# Side-chain recognition at the surface of UreD

The target is the bacterial urease accessory protein UreD.

Target sequence: MTWHARLQLDYRREGPRTVAGFLHDGPLRILQSLYPEGGGICHNVLVHPPGGLVGGDTLDIAATVAPGAHGLVTTPGATRFYRSTGAPALQRTQATLAAGARLEWLPLEALCYSACQAENRLTLSLSPGAECIAWDVTALGLPHSGQPFATGRFTQHIEVPGIWLERGTIDAADGLLMDGRLGLAGHRCLASVFFVAGEALPRERREAALDAARAVIDAHALRETAGATSPHPQVVVVRVLAPVVEPAMELLRRAWGAWREHLWGLQPRQPRIWAM

Starting minibinder: DLYEFLKDSDFNWATPKTLKNLDDFDDIGEDEEVVAAFYNSKTDEIALVVESDDGRSRRILKARRLRRR

Computed backbone of the complex, before any changes:
Amino acid sequence: MTWHARLQLDYRREGPRTVAGFLHDGPLRILQSLYPEGGGICHNVLVHPPGGLVGGDTLDIAATVAPGAHGLVTTPGATRFYRSTGAPALQRTQATLAAGARLEWLPLEALCYSACQAENRLTLSLSPGAECIAWDVTALGLPHSGQPFATGRFTQHIEVPGIWLERGTIDAADGLLMDGRLGLAGHRCLASVFFVAGEALPRERREAALDAARAVIDAHALRETAGATSPHPQVVVVRVLAPVVEPAMELLRRAWGAWREHLWGLQPRQPRIWAM
Amino acid sequence: DLYEFLKDSDFNWATPKTLKNLDDFDDIGEDEEVVAAFYNSKTDEIALVVESDDGRSRRILKARRLRRR
């Protein structure tokens, strides 16, 4: 029996406040809205009580952000992709942002167990004037438990329709990808954070986004396996290879904070749940 | 053009480590900059996204080997 969970999360602006609404079919939940930095930015925690996906499971998550609304979504723990006997597990996240909308999509890591067959897909559709910060942190295996990613296949799909696409399959048996210098170079955590705009960033703003990210990277212990670039006028990306999640996530949080500060004029205050 | 290439491409992976030393490609003009790279582990090839200095155009450059320094 395949399991297909669905969650729809909607942010809308009501006067000075962004309010959240949601509907679900299955175990996905949104915890109570919080406003730690004022009513304009609505914080929510997305929860999947089963804790992970097995083969044949599908999680469909859709977020819409209405004009002028600003949402921030995070999670309390890793999303686990368990071993599969053949059928793939699929997580699909789609965010649609209207003019002037902002979204920060900051889930904790995807943890890929050995022998998984899974895809984690993120699609970001932005109207002109909208901006989004979103990340993907993928951990392959459980190195602290002596359980390497010895078999399995994991597909990462990150898309800005009509603008940018990064889709790749991490196959544990692909030695060139797993260990080669042009692939993962033996690292087992791959992390990316994106700043995405609904229209081309003006040159000076695009350069500010790059400079802020590169300053974070240059000051970080992972500087030798991290980089920032802008492959399209609407996209700035930071990519990090790390042995484990913790240092990669820390770098991404600093890059996120720097973009908030330099591009949005917002304090780089981290959600409390990240410290727990 | 770029998005359509990415949809139909066998090139589906890039890492920040390969972005260093990509300036050694023969086909990169002096008024151009590499802004992304994609790796095909099945063929051991790299594809580069190259942007003009004015930021108005981008092109794809396929390569199998990097020049050494």

All structures here are computed, and each outcome reflects a prediction about the interface rather than a measured affinity.

## The loop after the first helix, and S41

The first candidate makes the swap N12E in a binder loop, where the asparagine grazes target R167 and G168. Toward the target, it is predicted to be neither stronger nor weaker. The glutamate settles against G168, but the added charge brings no evident benefit, and the starting design remains the incumbent.

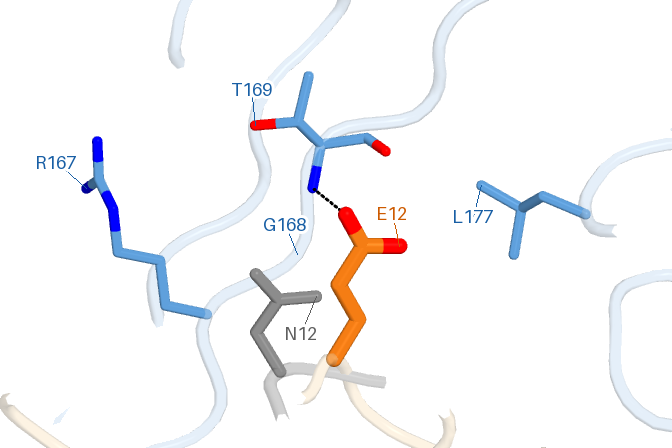
N12E beside target R167, G168, T169 and L177, with the old side chain gray, the new one orange and target residues blue. The close-ups each come from a single predicted structure, whose polar contacts are dashed; only those that persist from model to model count as bonds in the text.

Binder S41, in another loop, hydrogen-bonds to target D174 and rests against L177. With S41V, the modelled complex seems more loosely bound. Valine only brushes D174, and the likely cost is the missing hydroxyl, a natural partner for a carboxylate.

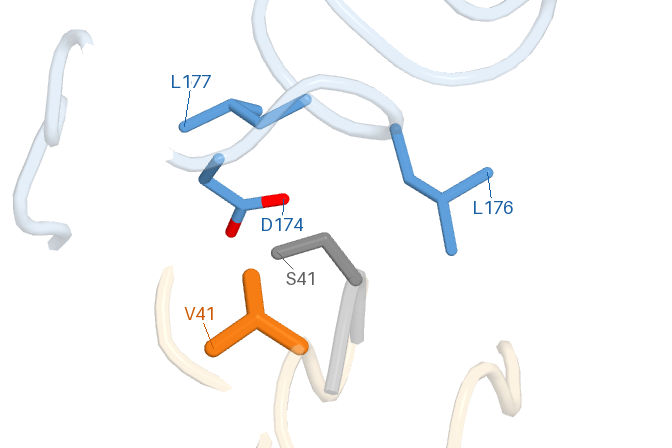
S41V with target D174, L176 and L177.

T15Y replaces a loop threonine lying against target G183 and L241. Predicted engagement with the target remains steady. Tyrosine reaches L190 and keeps L241, while binder D24 gains a salt bridge to target R181. The site apparently accommodates a ring without rewarding it, so threonine stays.

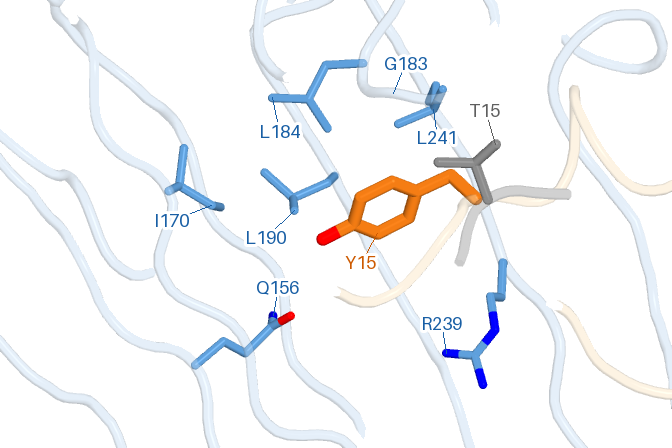
T15Y with target residues including G183, L190 and L241.

A14I enlarges the neighboring alanine, which has only a glancing contact with target R239. Predicted affinity increases greatly, and this candidate becomes the incumbent. Isoleucine itself merely skims target L182. The notable gain is at binder S9, which now meets target R167 and G168 and forms a backbone-to-backbone hydrogen bond with T169, while binder L2 leaves target W164. The branched side chain may favor a loop shape that seats S9.

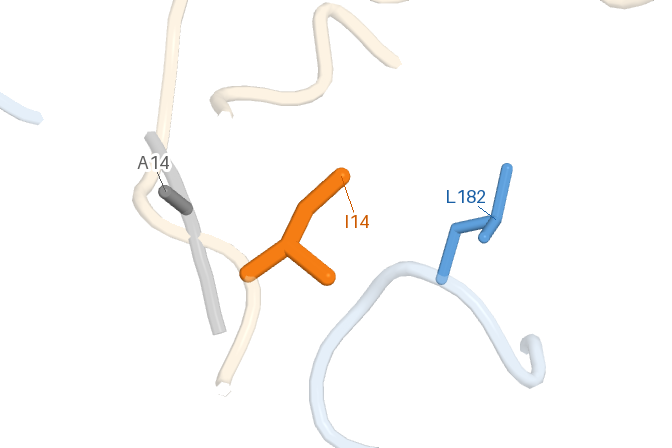
A14I beside target L182.

## Loop positions 55, 10, 14 and 9

G55Y puts a ring on a loop glycine in faint contact with target P233. Computed affinity turns out much lower. Tyrosine lies against target R203 and hydrogen-bonds to E207, but binder S9 loses its hold on target R167 through T169. The new contacts may come at the price of shifting the binder.

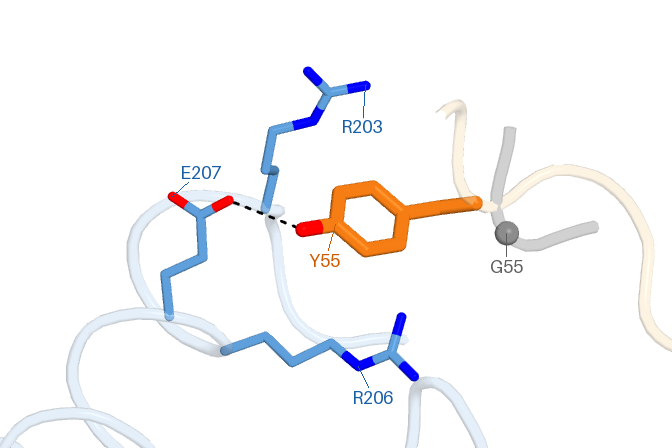
G55Y with target R203, R206 and E207.

D10N removes the charge from a loop residue with no lasting contact to UreD. Binding is expected to increase, and the candidate becomes the incumbent, carrying both A14I and D10N. Asparagine also stays clear of the target, so contacts do not explain the gain.

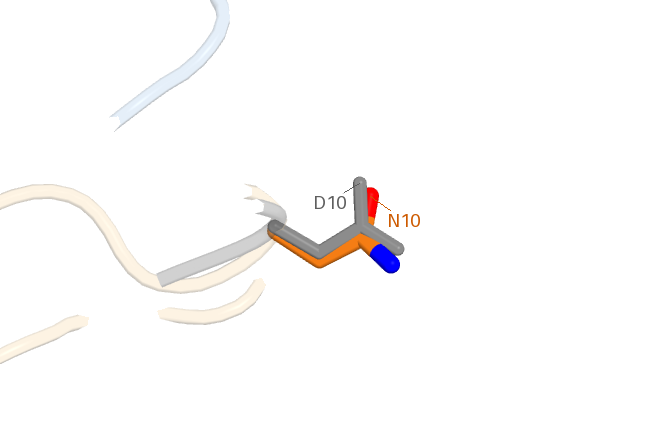
D10N, with no target residue near enough to draw.

The I14L candidate exchanges the isoleucine skimming target L182 for its isomer. It is predicted to be much the weaker binder. Leucine sits more fully against L182, yet binder L22 loses that same residue and binder W13 loses target L241. Since alanine and leucine both fall short, isoleucine's branching next to the backbone probably matters more than hydrophobicity alone.

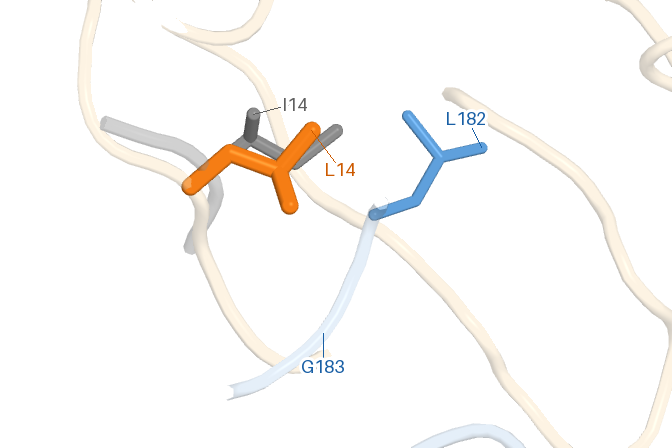
I14L with target L182 and G183.

Binder S9 lies along target R167 and G168 and has hydrogen bonds to T169, including one between backbones. With S9Y, the modelled complex seems far more loosely bound. Tyrosine finds no lasting partner, and binder P16 leaves target A228. A bulky ring probably prevents the close approach that backbone pairing needs.

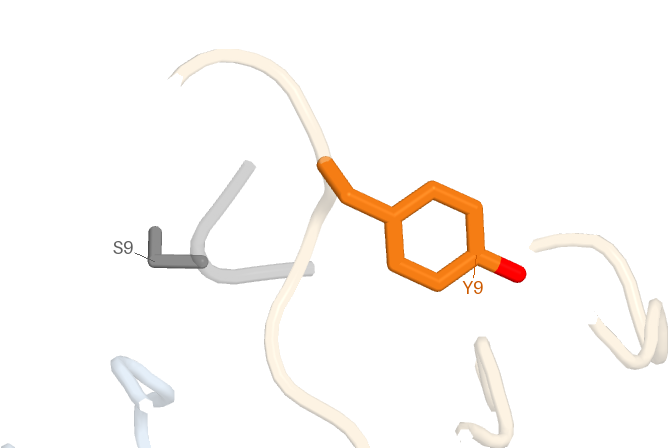
S9Y, with the old binder overlaid on the new pose and no target residue near enough to draw.

## The second helix and its neighbors

K20R alters a lysine in the second helix that keeps no regular contact with the target. Predicted engagement fades sharply. Arginine is likewise unengaged, while binder K17 gains a hydrogen bond to the backbone of target R223 and binder P16 loses target A228. The helix may shift, though these changes hardly explain so large a loss.

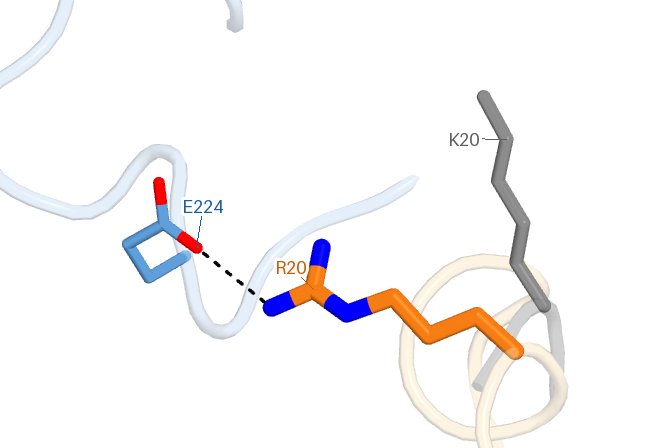
K20R near target E224.

T15N changes the threonine just before this helix, which in the incumbent rests on target R239 and L241. Predicted affinity decreases. Asparagine only grazes target T225 through G227, and binder P16 loses target G227 and A228. Threonine and, in the earlier background, tyrosine both offer L241 a nonpolar surface, which the amide probably cannot match.

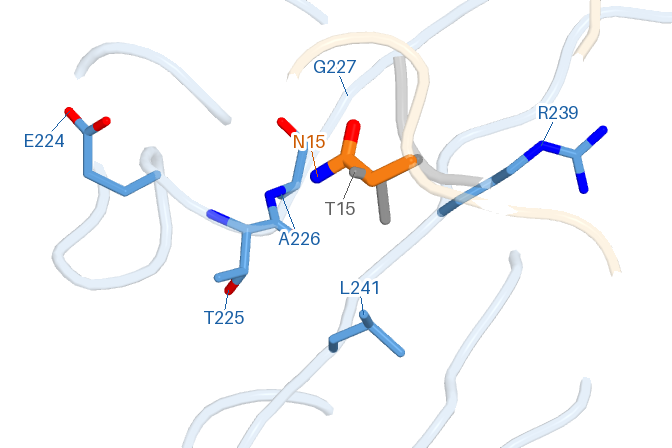
T15N with target E224 through G227, R239 and L241.

## The strands and the periphery

F38N replaces a phenylalanine in the first strand that lies against target W164. Computed affinity turns out much lower. Asparagine makes no persistent contact, and binder Y3 and K7 both lose target L165. The aromatic ring likely covers the tryptophan and helps position the first helix, tasks poorly suited to a small polar group.

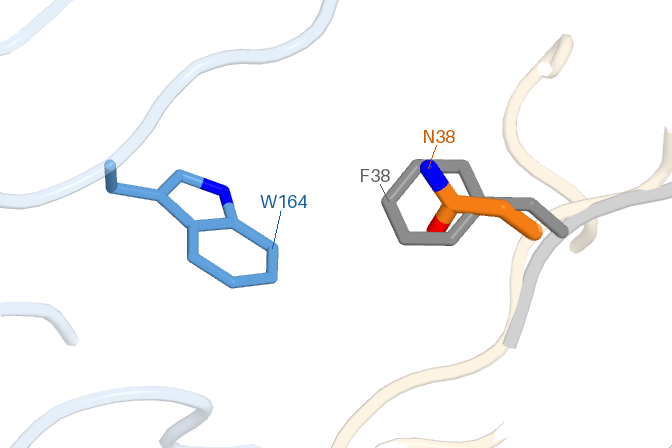
F38N beside target W164.

R56F swaps a loop arginine that has no settled partner on UreD. Binding is expected to fall far below the incumbent's. Phenylalanine nestles against target P231, H232 and P233, but binder S9 loses G168 and its hydrogen bonds to T169. As with G55Y, a new aromatic contact in this loop seems a poor trade for the pairing at S9.

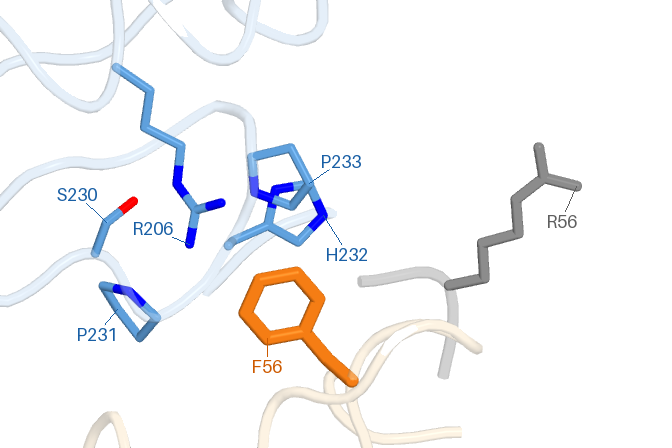
R56F with target R206 and S230 through P233, the old binder overlaid on the new pose.

The D1S candidate changes the binder's N-terminal aspartate, which stands clear of the target. It is predicted to be a far weaker binder. Serine also stands clear, but binder L2 returns to target W164 and S9 loses its backbone pairing. Aspartate may stabilize the start of the first helix, though no direct contact accounts for the result.

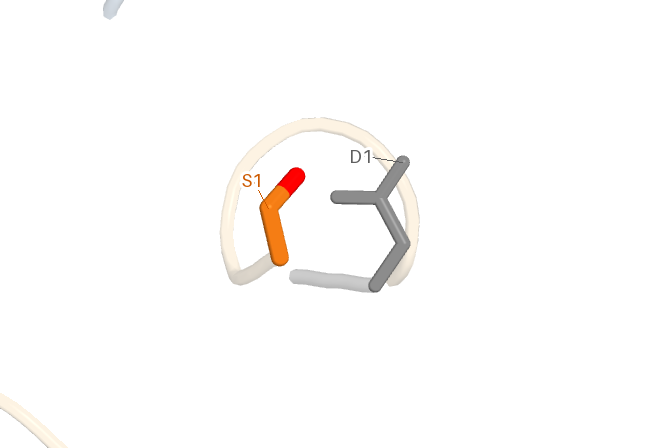
D1S, with no target residue near enough to draw.

Binder E51, in the second strand, forms a salt bridge with target R206. With E51H, the modelled complex seems much more loosely bound. Histidine holds no target residue, and the hydrogen bonds from binder S9 to target T169 disappear. A mostly neutral imidazole is probably no substitute for a carboxylate opposite arginine.

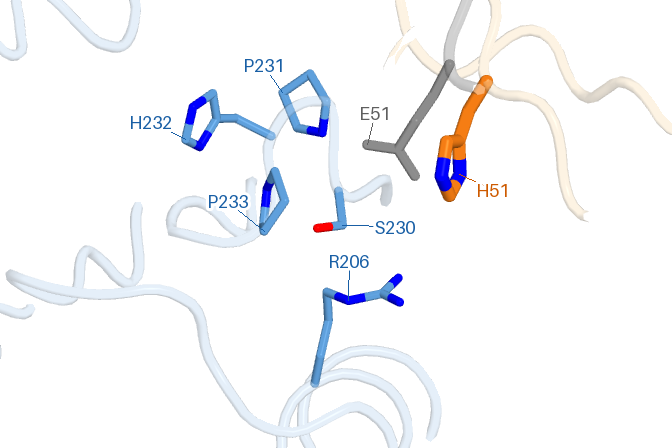
E51H with target R206 and S230 through P233.

R58F replaces an arginine in the third strand that leans on target H232 and P233. Predicted engagement fades. Phenylalanine fails to stay on the target, although binder R56 takes up H232, and binder S9 loses target G168 and a hydrogen bond to T169. Arginine's long, flexible chain may reach this surface more easily than a rigid ring.

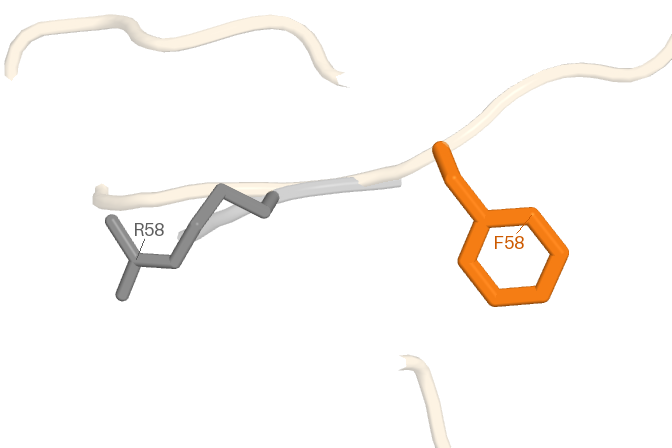
R58F, with the old binder overlaid on the new pose and no target residue near enough to draw.

## Loop contacts at S9 and L22

S9H puts an imidazole in place of the serine that meets target R167 and G168 and hydrogen-bonds to T169. Predicted affinity decreases, though less severely than with tyrosine. Histidine retains only a light touch on R167. Both rings lose the pairing with T169, suggesting that serine's small size matters, perhaps along with its hydroxyl.

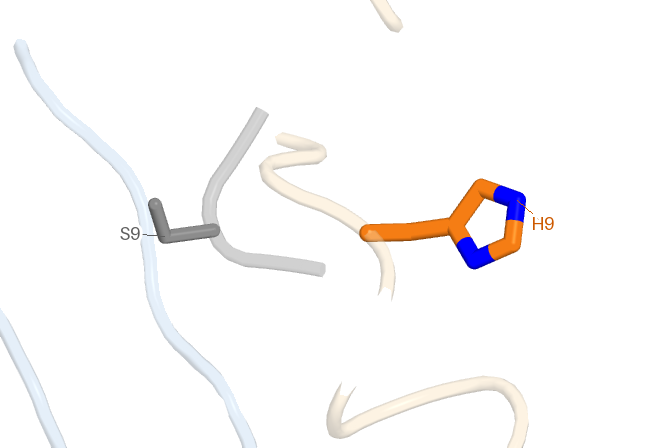
S9H, with the old binder overlaid on the new pose and no target residue near enough to draw.

L22Q makes a polar swap at a loop leucine resting against target L182. Computed affinity turns out much lower. Glutamine drops the contact, with no other change in contacts evident, so the likely cause is the loss of hydrophobic cover for L182.

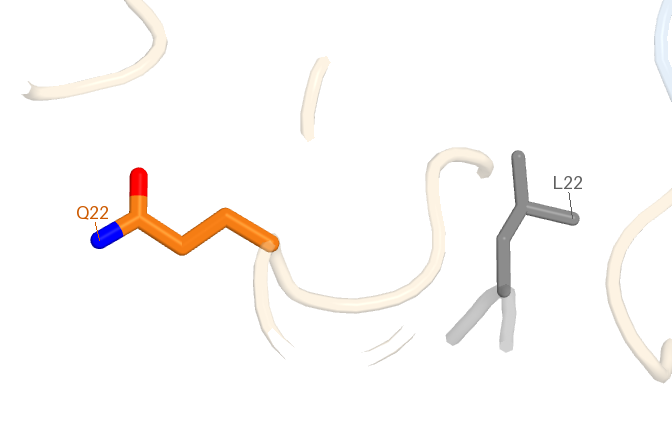
L22Q, with the old binder overlaid on the new pose and no target residue near enough to draw.

## What UreD wants from a binder

The best design carries A14I and D10N. Its interface is modelled with confidence, and it is predicted to bind far better than the starting design.

Final sequence: DLYEFLKDSNFNWITPKTLKNLDDFDDIGEDEEVVAAFYNSKTDEIALVVESDDGRSRRILKARRLRRR

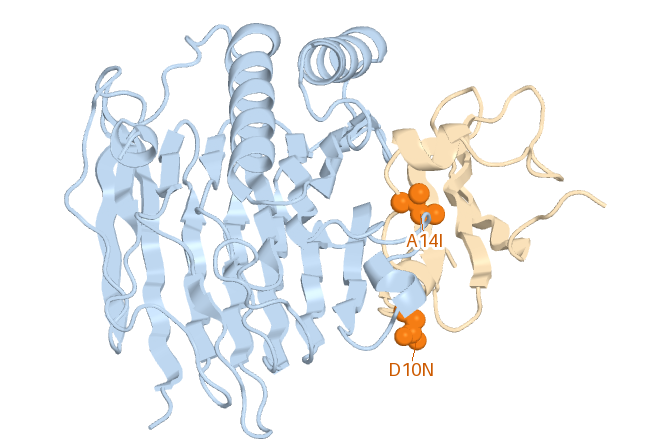
The final complex, with the target pale blue, the binder pale orange and the side chains that differ from the start as orange spheres.

The predictions favor nonpolar cover at two main target sites. W164 takes an aromatic ring at binder position 38, supported by Y3, L6, A36 and V49. L182 takes a leucine at binder position 22, alongside Y39 and I46. Binder W13, T15 and P16 cover the area around target R239 and L241, where position 15 appears to need some nonpolar surface. The support from these neighbors of F38 and L22, like that from W13 and P16, rests on the modelled structure alone.

The favored polar contacts are specific: a small serine at binder position 9 pairing with target T169, a hydroxyl at 41 for D174, and a carboxylate at 51 for R206. Isoleucine at 14 and asparagine at 10 help despite little or no direct contact.

The predictions disfavor rings at binder positions 9, 55, 56 and 58, and polar amides at 15, 22 and 38. They also caution against treating noncontacting residues such as D1 and K20 as free to change, or adding peripheral contacts at the expense of the backbone pairing with target T169.